The target is a DUF6916 domain-containing protein from Sphingomonas.

Target sequence: MTELLTSAMFTPHIGSAFSVRMHEYEDVLTLVEVGDLPHGLPSEAREPFTLLFKGASTSILFDQQILALEHPVLGVTEIMLTPCGRDSGGGCFHYEAVFN

Starting nanobody, numbered sequentially along the chain: QVQLVESGGGVVQTGDSLMLSCTVSGHTLSISSAGWFRQTPRKQREFVAAITSSRGIPIYGNSVKGRFTVSRDNAKNMVYLRMNSLKPEDTAVYFCAVLASRFVIITEPELYNYWGQGTQVTVSS

Folding the sequences together gives this model.
Amino acid sequence: MTELLTSAMFTPHIGSAFSVRMHEYEDVLTLVEVGDLPHGLPSEAREPFTLLFKGASTSILFDQQILALEHPVLGVTEIMLTPCGRDSGGGCFHYEAVFN
Amino acid sequence: QVQLVESGGGVVQTGDSLMLSCTVSGHTLSISSAGWFRQTPRKQREFVAAITSSRGIPIYGNSVKGRFTVSRDNAKNMVYLRMNSLKPEDTAVYFCAVLASRFVIITEPELYNYWGQGTQVTVSS
């Protein structure tokens, strides 16, 4: 089943945890923001949006790649995540997904 | 045989700049994350900077952010650390390290696969 992802699918889950694993590396990513990016193009196209996640690890950073994120309601969603920041004081890493 | 050789260390003055280089042999850097750590006597190795293999995204320790720049040259199999606005507290032995994974960066020294012998940087007041 190939469905187009939309911001509305994620908005109810702000604050909830997504699990990620790549080989032996794993983290828990909390969805902290869903941002809509209207562009004024034909309404038939999906509105662009972003997701912002905060990982729990302070020592493991996933580089830019497609990651399988597991959520109890949404199931497994494959998302291109890009590191975009870090909490101060050596804290957790932040990740962004952009959907155009 | 994987070998990492640091160069470019030396004695400099507060406020000076210095460039460290790390030559990697026996391993292809383009498929690895690379990092720099430093150590003073009686302390554990401190994370300084690291850079990913795919997009070359740099990560810095809080004490060096804004002053140091990490970079890589995959064609030459080299990693660099440019250190600006040096302070006496930057005095340390600097180590290059490589993690045999292109998809993660780890700030914990004990998880890195390969290490150089280190190069001394001394910053006079």

All structures and effects described here are computed, and none has been confirmed by experiment.

The first candidate, V104F+T107Q, is predicted to be neutral, so the starting design remains the parent sequence. Both changes lie in the binder's CDR3 loop. V104 rests against target Y25 and F62, whereas the bulkier phenylalanine only grazes target L61, F62, D63 and Q65. Glutamine at 107 loses the backbone hydrogen bond that threonine makes with target S59. The binder shifts, giving up the backbone pairing of its F103 with target D63 but forming new links, including a salt bridge from its R55 to target E96. These gains may offset the losses.

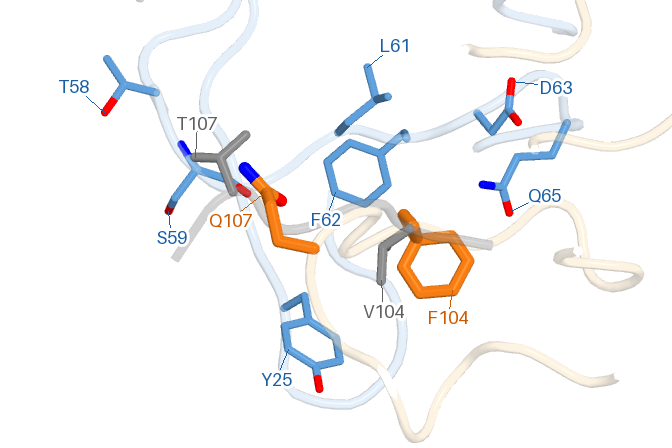
V104F+T107Q near target Y25, S59, L61 and F62, with old side chains in gray, new ones in orange and target residues in blue. These views use one predicted model apiece and draw its polar contacts as dashes; the description keeps to bonds found in a majority of the models.

I57Y+F103L is predicted to bind more tightly and becomes the parent sequence. In CDR2, isoleucine 57 touches only target P83, while the broader tyrosine ring also reaches target L61 and D63. In CDR3, leucine 103 preserves the backbone hydrogen bonds to target D63 and Q65 and still lies against Q65. It gives up the phenylalanine's contact with target M22, which binder V104 takes over. Wider coverage by the tyrosine is a plausible source of the gain, although the two changes cannot be separated.

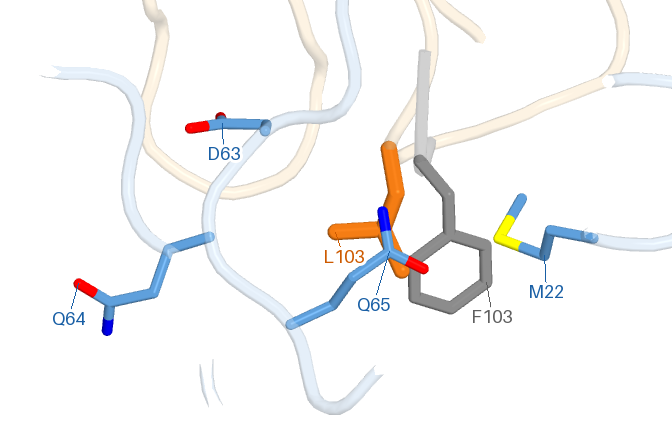
F103L beside target M22, D63, Q64 and Q65.

Y57G+I106L is predicted to diminish binding severely, and no reliable complex emerges. Glycine removes the ring that covers target L61, D63 and P83 and makes CDR2 more flexible. Leucine moves the branch point of a CDR3 side chain that leans on target Y25. Losing the ring seems the larger disturbance, but either change could contribute.

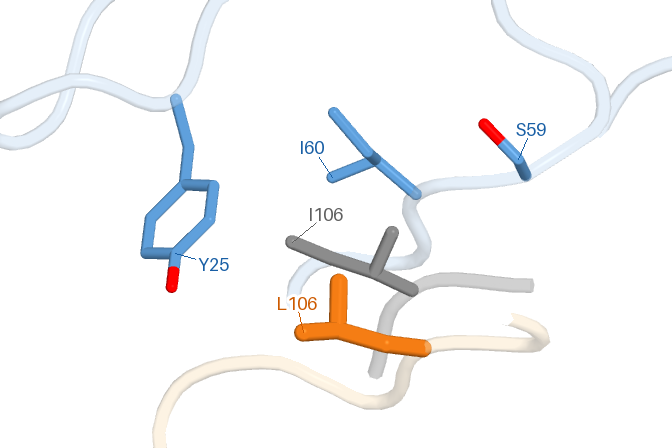
I106L with target Y25, S59 and I60.

With S54K+E108L, the nanobody is predicted to bind more weakly. The hydroxyl of S54 in CDR2 forms a hydrogen bond with target D63, while lysine finds no lasting partner despite a charge that complements the aspartate. Leucine at 108 in CDR3 touches target S59 just as glutamate does. The visible loss is thus at 54, where a short hydroxyl may be easier to position than a long, mobile amine.

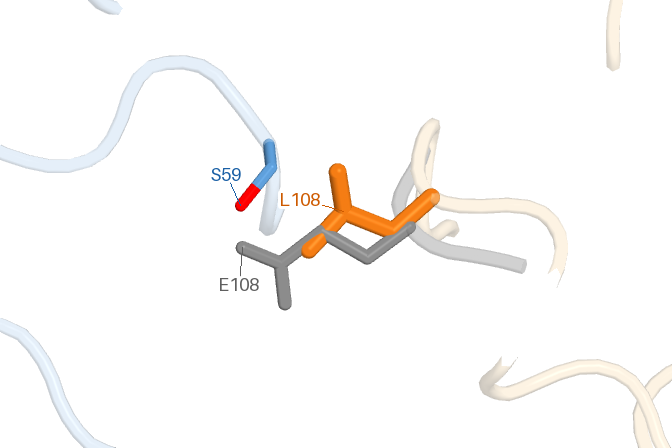
E108L next to target S59.

S54F+T107Q is predicted to be deleterious. Phenylalanine cannot replace the serine's hydrogen bond to target D63 and merely brushes that residue and Q64. Glutamine 107 stays against target S59 but again lacks the backbone bond. Binder R55, V104 and E108 also lose contacts, with target Q64, M22 and S59 respectively, which suggests that both loops loosen.

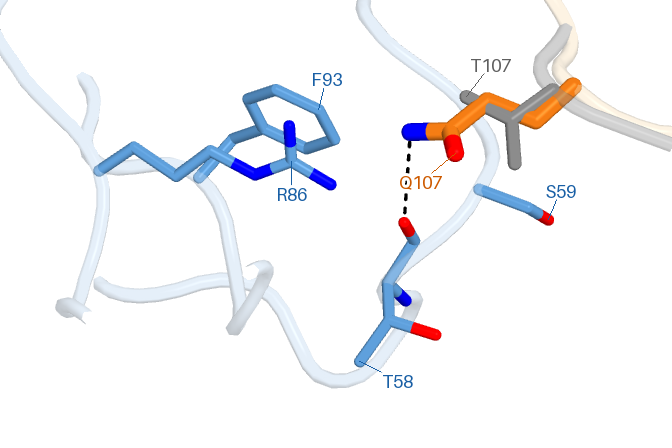
T107Q among target T58, S59, R86 and F93.

The candidate Y57I+L99G is predicted to bind far more weakly, and the model cannot place it with confidence. Returning to isoleucine removes the tyrosine ring from target L61, D63 and P83, yet the starting design docks with isoleucine here. Suspicion therefore also falls on L99G. Although L99 hardly reaches target Y25, it sits at the base of CDR3, where glycine could deprive the loop of support.

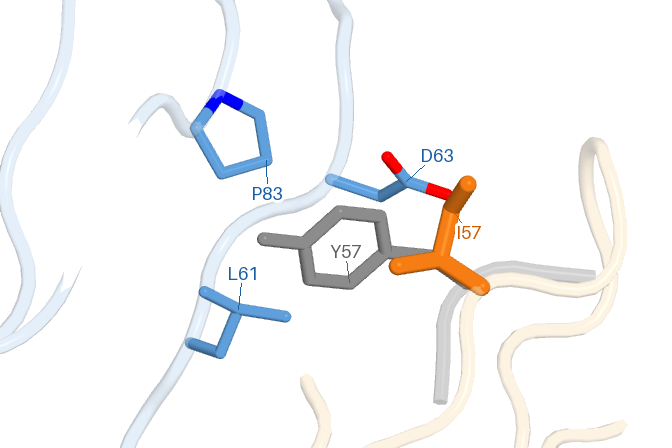
Y57I, laid onto the parent sequence's pose, with target L61, D63 and P83.

For I59F+L103I, the predicted effect is strongly deleterious, with no dependable binding arrangement. I59 in CDR2 fits against target L61 and F93, where a rigid aromatic ring may be too large. Isoleucine at 103 puts a branch next to the backbone that bonds to target D63 and Q65, whereas leucine and phenylalanine both branch farther out. Either could disturb the fit.

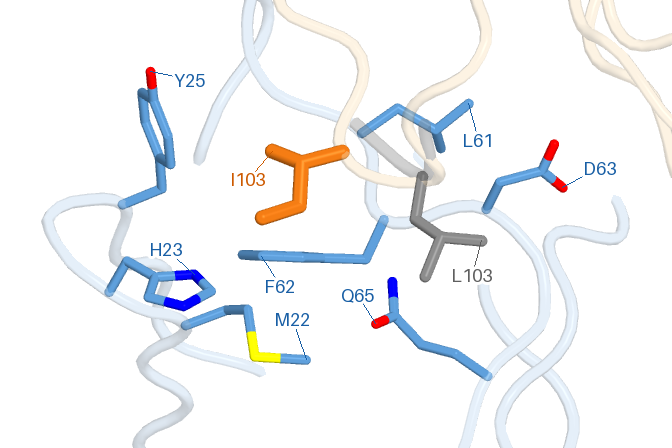
L103I surrounded by target M22, F62, D63 and Q65.

V104A+I105L is predicted to diminish binding sharply, leaving the complex unresolved. Binder V104 contacts the hydrophobic group of target M22, Y25 and F62, which alanine is too small to cover. I105 lies against target L61 and pairs with its backbone, as neighbouring strands do in a β-sheet. Valine and isoleucine are β-branched and favor this extended shape, so replacing both may weaken the strand as well as its packing.

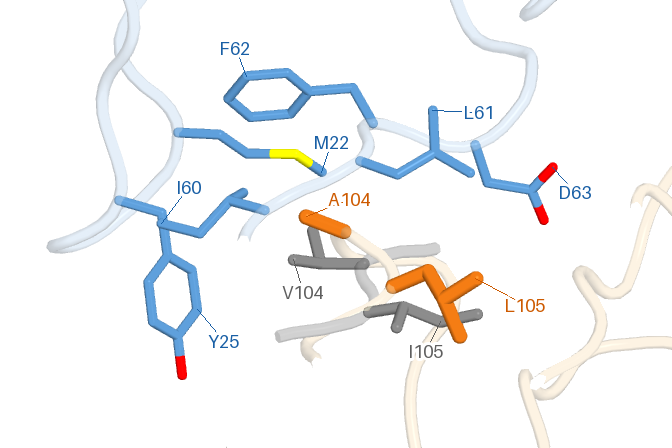
V104A+I105L facing target M22, Y25, L61 and F62.

Weaker binding is predicted for R55N+T107M. R55 in CDR2 forms a salt bridge with target D63 and lies along Q64, while asparagine only skims target D63, T82 and P83. Other contacts improve: binder S53 and S54 gain hydrogen bonds to D63, and methionine 107 keeps the backbone bond to target S59 while reaching R86 and F93. The lost salt bridge, together with a lost contact between binder E108 and target S59, may outweigh these additions, but the contacts do not settle the matter.

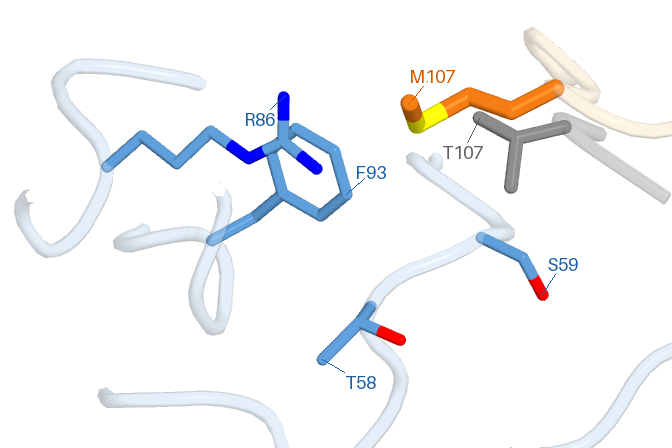
T107M with target T58, S59, R86 and F93.

R55S+I106V is predicted to boost binding, and both changes pass into the parent sequence. Serine also gives up the salt bridge, but it bonds to target D63 through both backbone and side chain and nestles against target P83. Binder S53 gains similar bonds, and S54 trades its side-chain bond for a backbone one. CDR2 now cups the aspartate with hydroxyl and amide groups, well suited to a carboxylate. Valine 106 retains the contact with target Y25, although binder V104 leaves target F62 and E108 draws away from S59. The direct bonds from serine, which asparagine lacks, may explain why arginine is dispensable here.

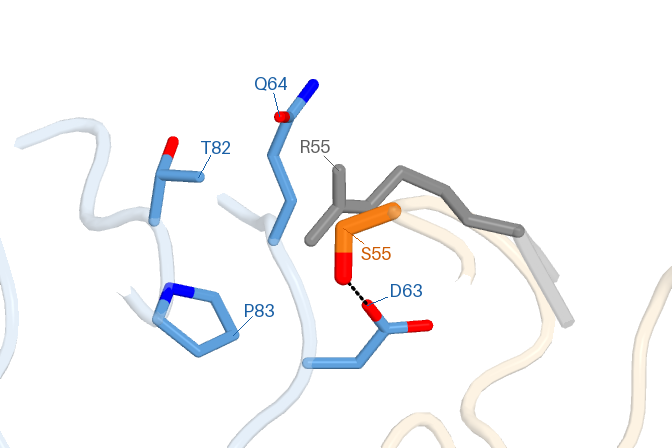
R55S near target D63, Q64, T82 and P83.

V104A+T107V is predicted to bind more weakly than this new parent sequence. Alanine still touches target Y25 but no longer reaches M22. Binder L103 moves from target Q65 toward H23 and Y25, and in CDR2, S53 loses a hydrogen bond to target D63 and Y57 its contact with target G85. Valine 107 reproduces the threonine's contacts with target S59, so an underfilled site at 104 is the likelier cause.

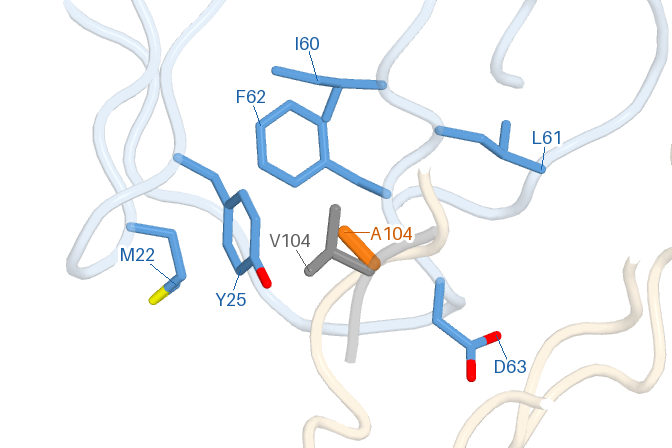
V104A beside target M22, Y25 and F62.

The pair S55H+V104F is predicted to be highly deleterious. Histidine turns to hydrogen bond with target Q64, abandoning the serine's contacts with D63 and P83, though binder S54 regains a side-chain bond to D63. Phenylalanine 104 exchanges target M22 for F62 while staying on Y25, and binder V106 loses its hold on Y25. Since V104F appears earlier in a neutral candidate, disruption around D63 may matter more, but that comparison involves a different parent sequence.

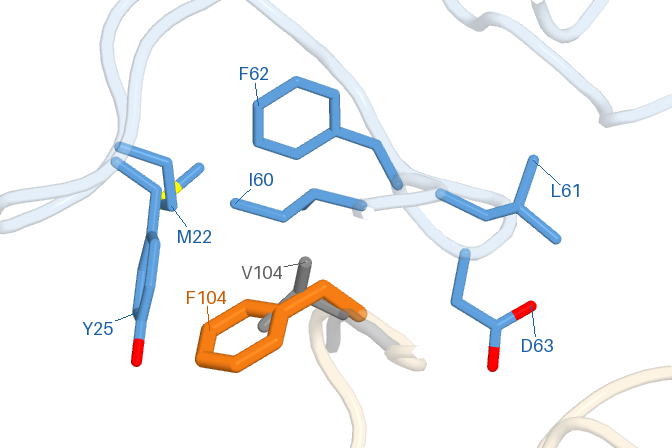
V104F against target M22, Y25, I60 and F62.

A large loss of binding is predicted for T52R+S54N, which yields no trustworthy complex. Both changes strike the CDR2 turn around target D63, where T52 supplies a hydrogen bond and close packing, and S54 a backbone bond. Arginine offers a favorable charge but is probably too long for the threonine's place, and asparagine may alter the shape of the turn.

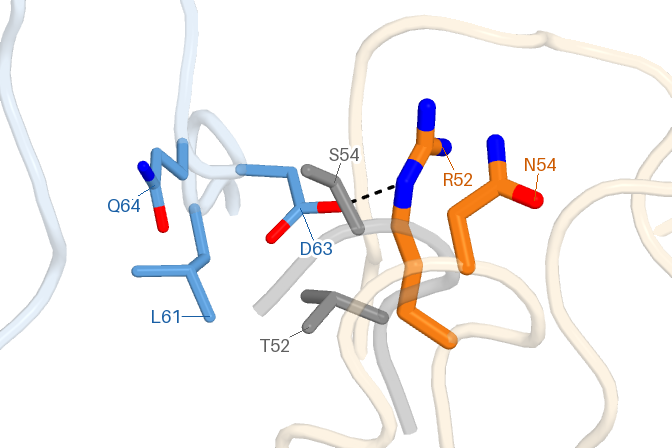
T52R+S54N with target L61, D63 and Q64.

L99M+T107N is predicted to diminish binding. Neither new residue holds a stable contact, so binder L99's faint touch on target Y25 disappears along with T107's backbone bond and packing at target S59. Binder I59 gains contact with target L61, and R102 takes over from L103 the backbone bonds to target D63 and Q65, as though CDR3 had slipped by a residue. Asparagine is a poor strand former and could encourage this, as could altered support at the loop's base.

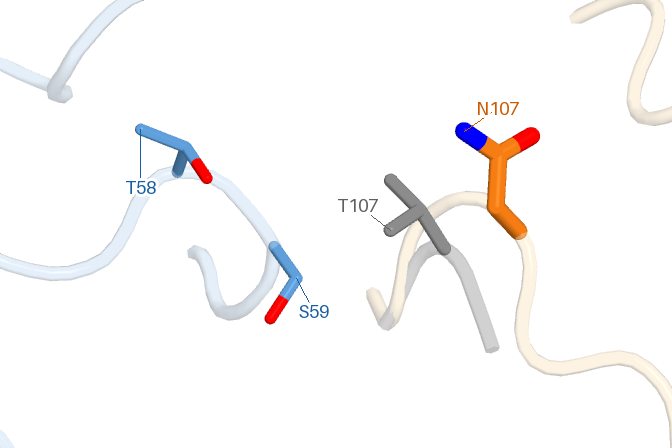
T107N next to target T58 and S59.

Y57M+E108H is predicted to bind much more weakly, and its position on the target is uncertain. In the parent sequence, Y57 spreads over target L61, P83, C84 and G85 and forms a hydrogen bond with the G85 backbone. Methionine is hydrophobic but offers neither a flat ring nor a hydroxyl. Because binder E108 has only marginal contact with target S59, the tyrosine is the more probable loss.

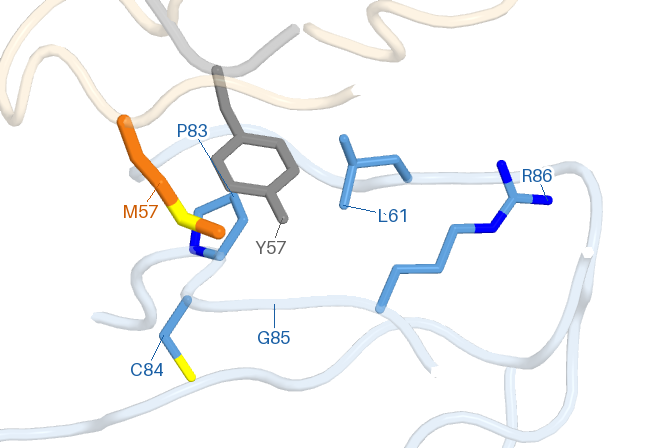
Y57M alongside target L61, P83, C84 and G85.

I105R+L111P is predicted to be severely deleterious. Arginine loses the isoleucine's backbone pairing and hydrophobic contact with target L61 and only glances off S59 and I60. Proline, later in CDR3, loses the leucine's slight contact with target Y25 and restricts the backbone. Binder R102 again replaces L103 as the backbone partner of target D63, while L103 moves from target Q65 to Y25. Either the charge or the proline could push the strand out of register.

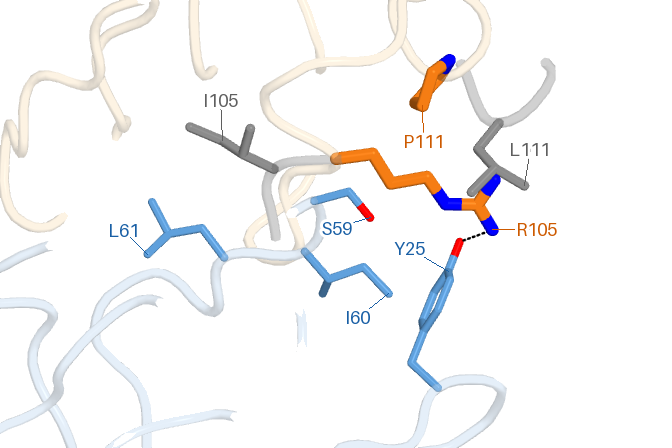
I105R+L111P near target Y25, S59, I60 and L61.

With T52D+T107I, predicted binding falls steeply and no convincing complex forms. Aspartate replaces a hydrogen bond donor to target D63 with a negative charge that should repel it. Isoleucine 107 retains the β-branching of the threonine that pairs with target S59, and the similar valine keeps that pairing. This points toward T52D, though the added bulk at 107 is not excluded.

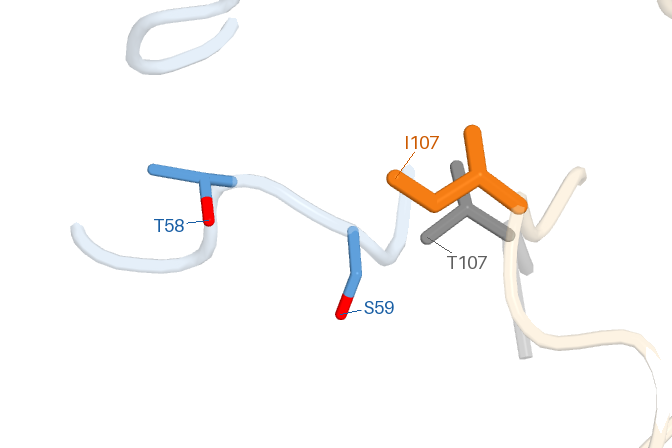
T107I beside target T58 and S59.

The candidate T107V+L111E is predicted to be beneficial and replaces the parent sequence. Valine maintains the backbone bond and packing at target S59, indicating that the threonine hydroxyl is not required. Glutamate turns a marginal contact with target Y25 into a hydrogen bond, despite approaching the like charge of target E24. Binder V104 regains target F62 and V106 reaches target I60, while framework residue N62 loses a bond to the backbone of target G89. The new bond to Y25 and closer CDR3 packing plausibly underlie the gain, though neither change is tested alone.

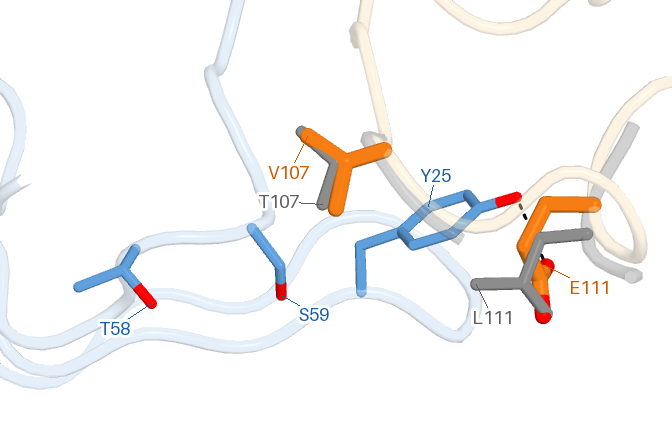
T107V+L111E with target Y25, T58 and S59.

T52N+Y57S is predicted to bind far more weakly, with no well-defined complex. Asparagine can donate hydrogen bonds but may not match the threonine's geometry against target D63. Serine keeps a hydroxyl at 57 without the ring that covers target L61, P83, C84 and G85. Two CDR2 anchors are altered together, and their separate effects are unknown.

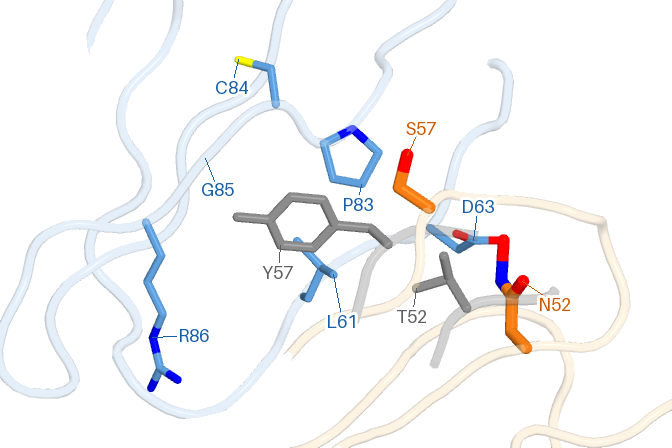
T52N+Y57S near target L61, D63, P83 and G85.

The best design overall carries R55S+I57Y+F103L+I106V+T107V+L111E. It is predicted to bind far more tightly than the starting nanobody, although its modelled interface is only moderately certain.

Final sequence: QVQLVESGGGVVQTGDSLMLSCTVSGHTLSISSAGWFRQTPRKQREFVAAITSSSGYPIYGNSVKGRFTVSRDNAKNMVYLRMNSLKPEDTAVYFCAVLASRLVIVVEPEEYNYWGQGTQVTVSS

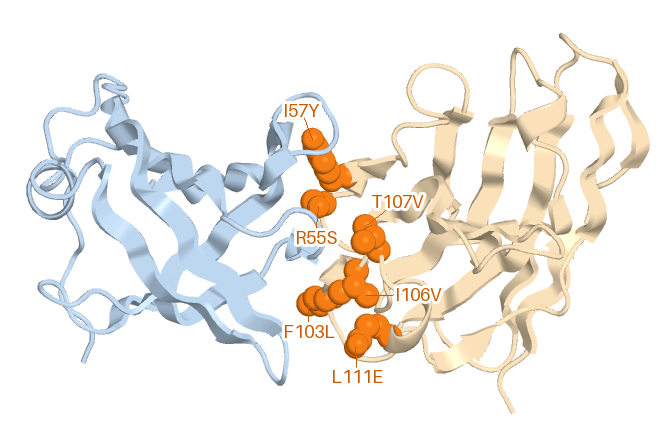
The final complex, with the target in pale blue, the binder in pale orange and side chains that differ from the start as orange spheres.

The predictions favor a binder that surrounds target D63 with small hydrogen bond donors, here T52, S53, S54 and S55. Candidates with bulky residues in this turn, or an aspartate at 52, are all predicted to bind more weakly, and a positive charge is no substitute for a close fit. Next to the turn, tyrosine at binder 57 suits the surface formed by target L61 and P83 to G85, while isoleucine at 59 meets target F93.

They also favor a CDR3 strand whose backbone pairs through positions 103, 105 and 107 with target D63, L61 and S59. Leucine suits 103, and compact β-branched residues suit 104 to 107, with V104 against target M22, Y25 and F62, I105 against L61, and V106 against Y25 and I60. At the edge, binder R102 forms a salt bridge with target E24, and E111 accepts a hydrogen bond from target Y25. Because the changes come in pairs, individual preferences remain inferences, but the predictions argue against shrinking 57 or 104, placing charge at 105, and introducing glycine or proline near the ends of CDR3.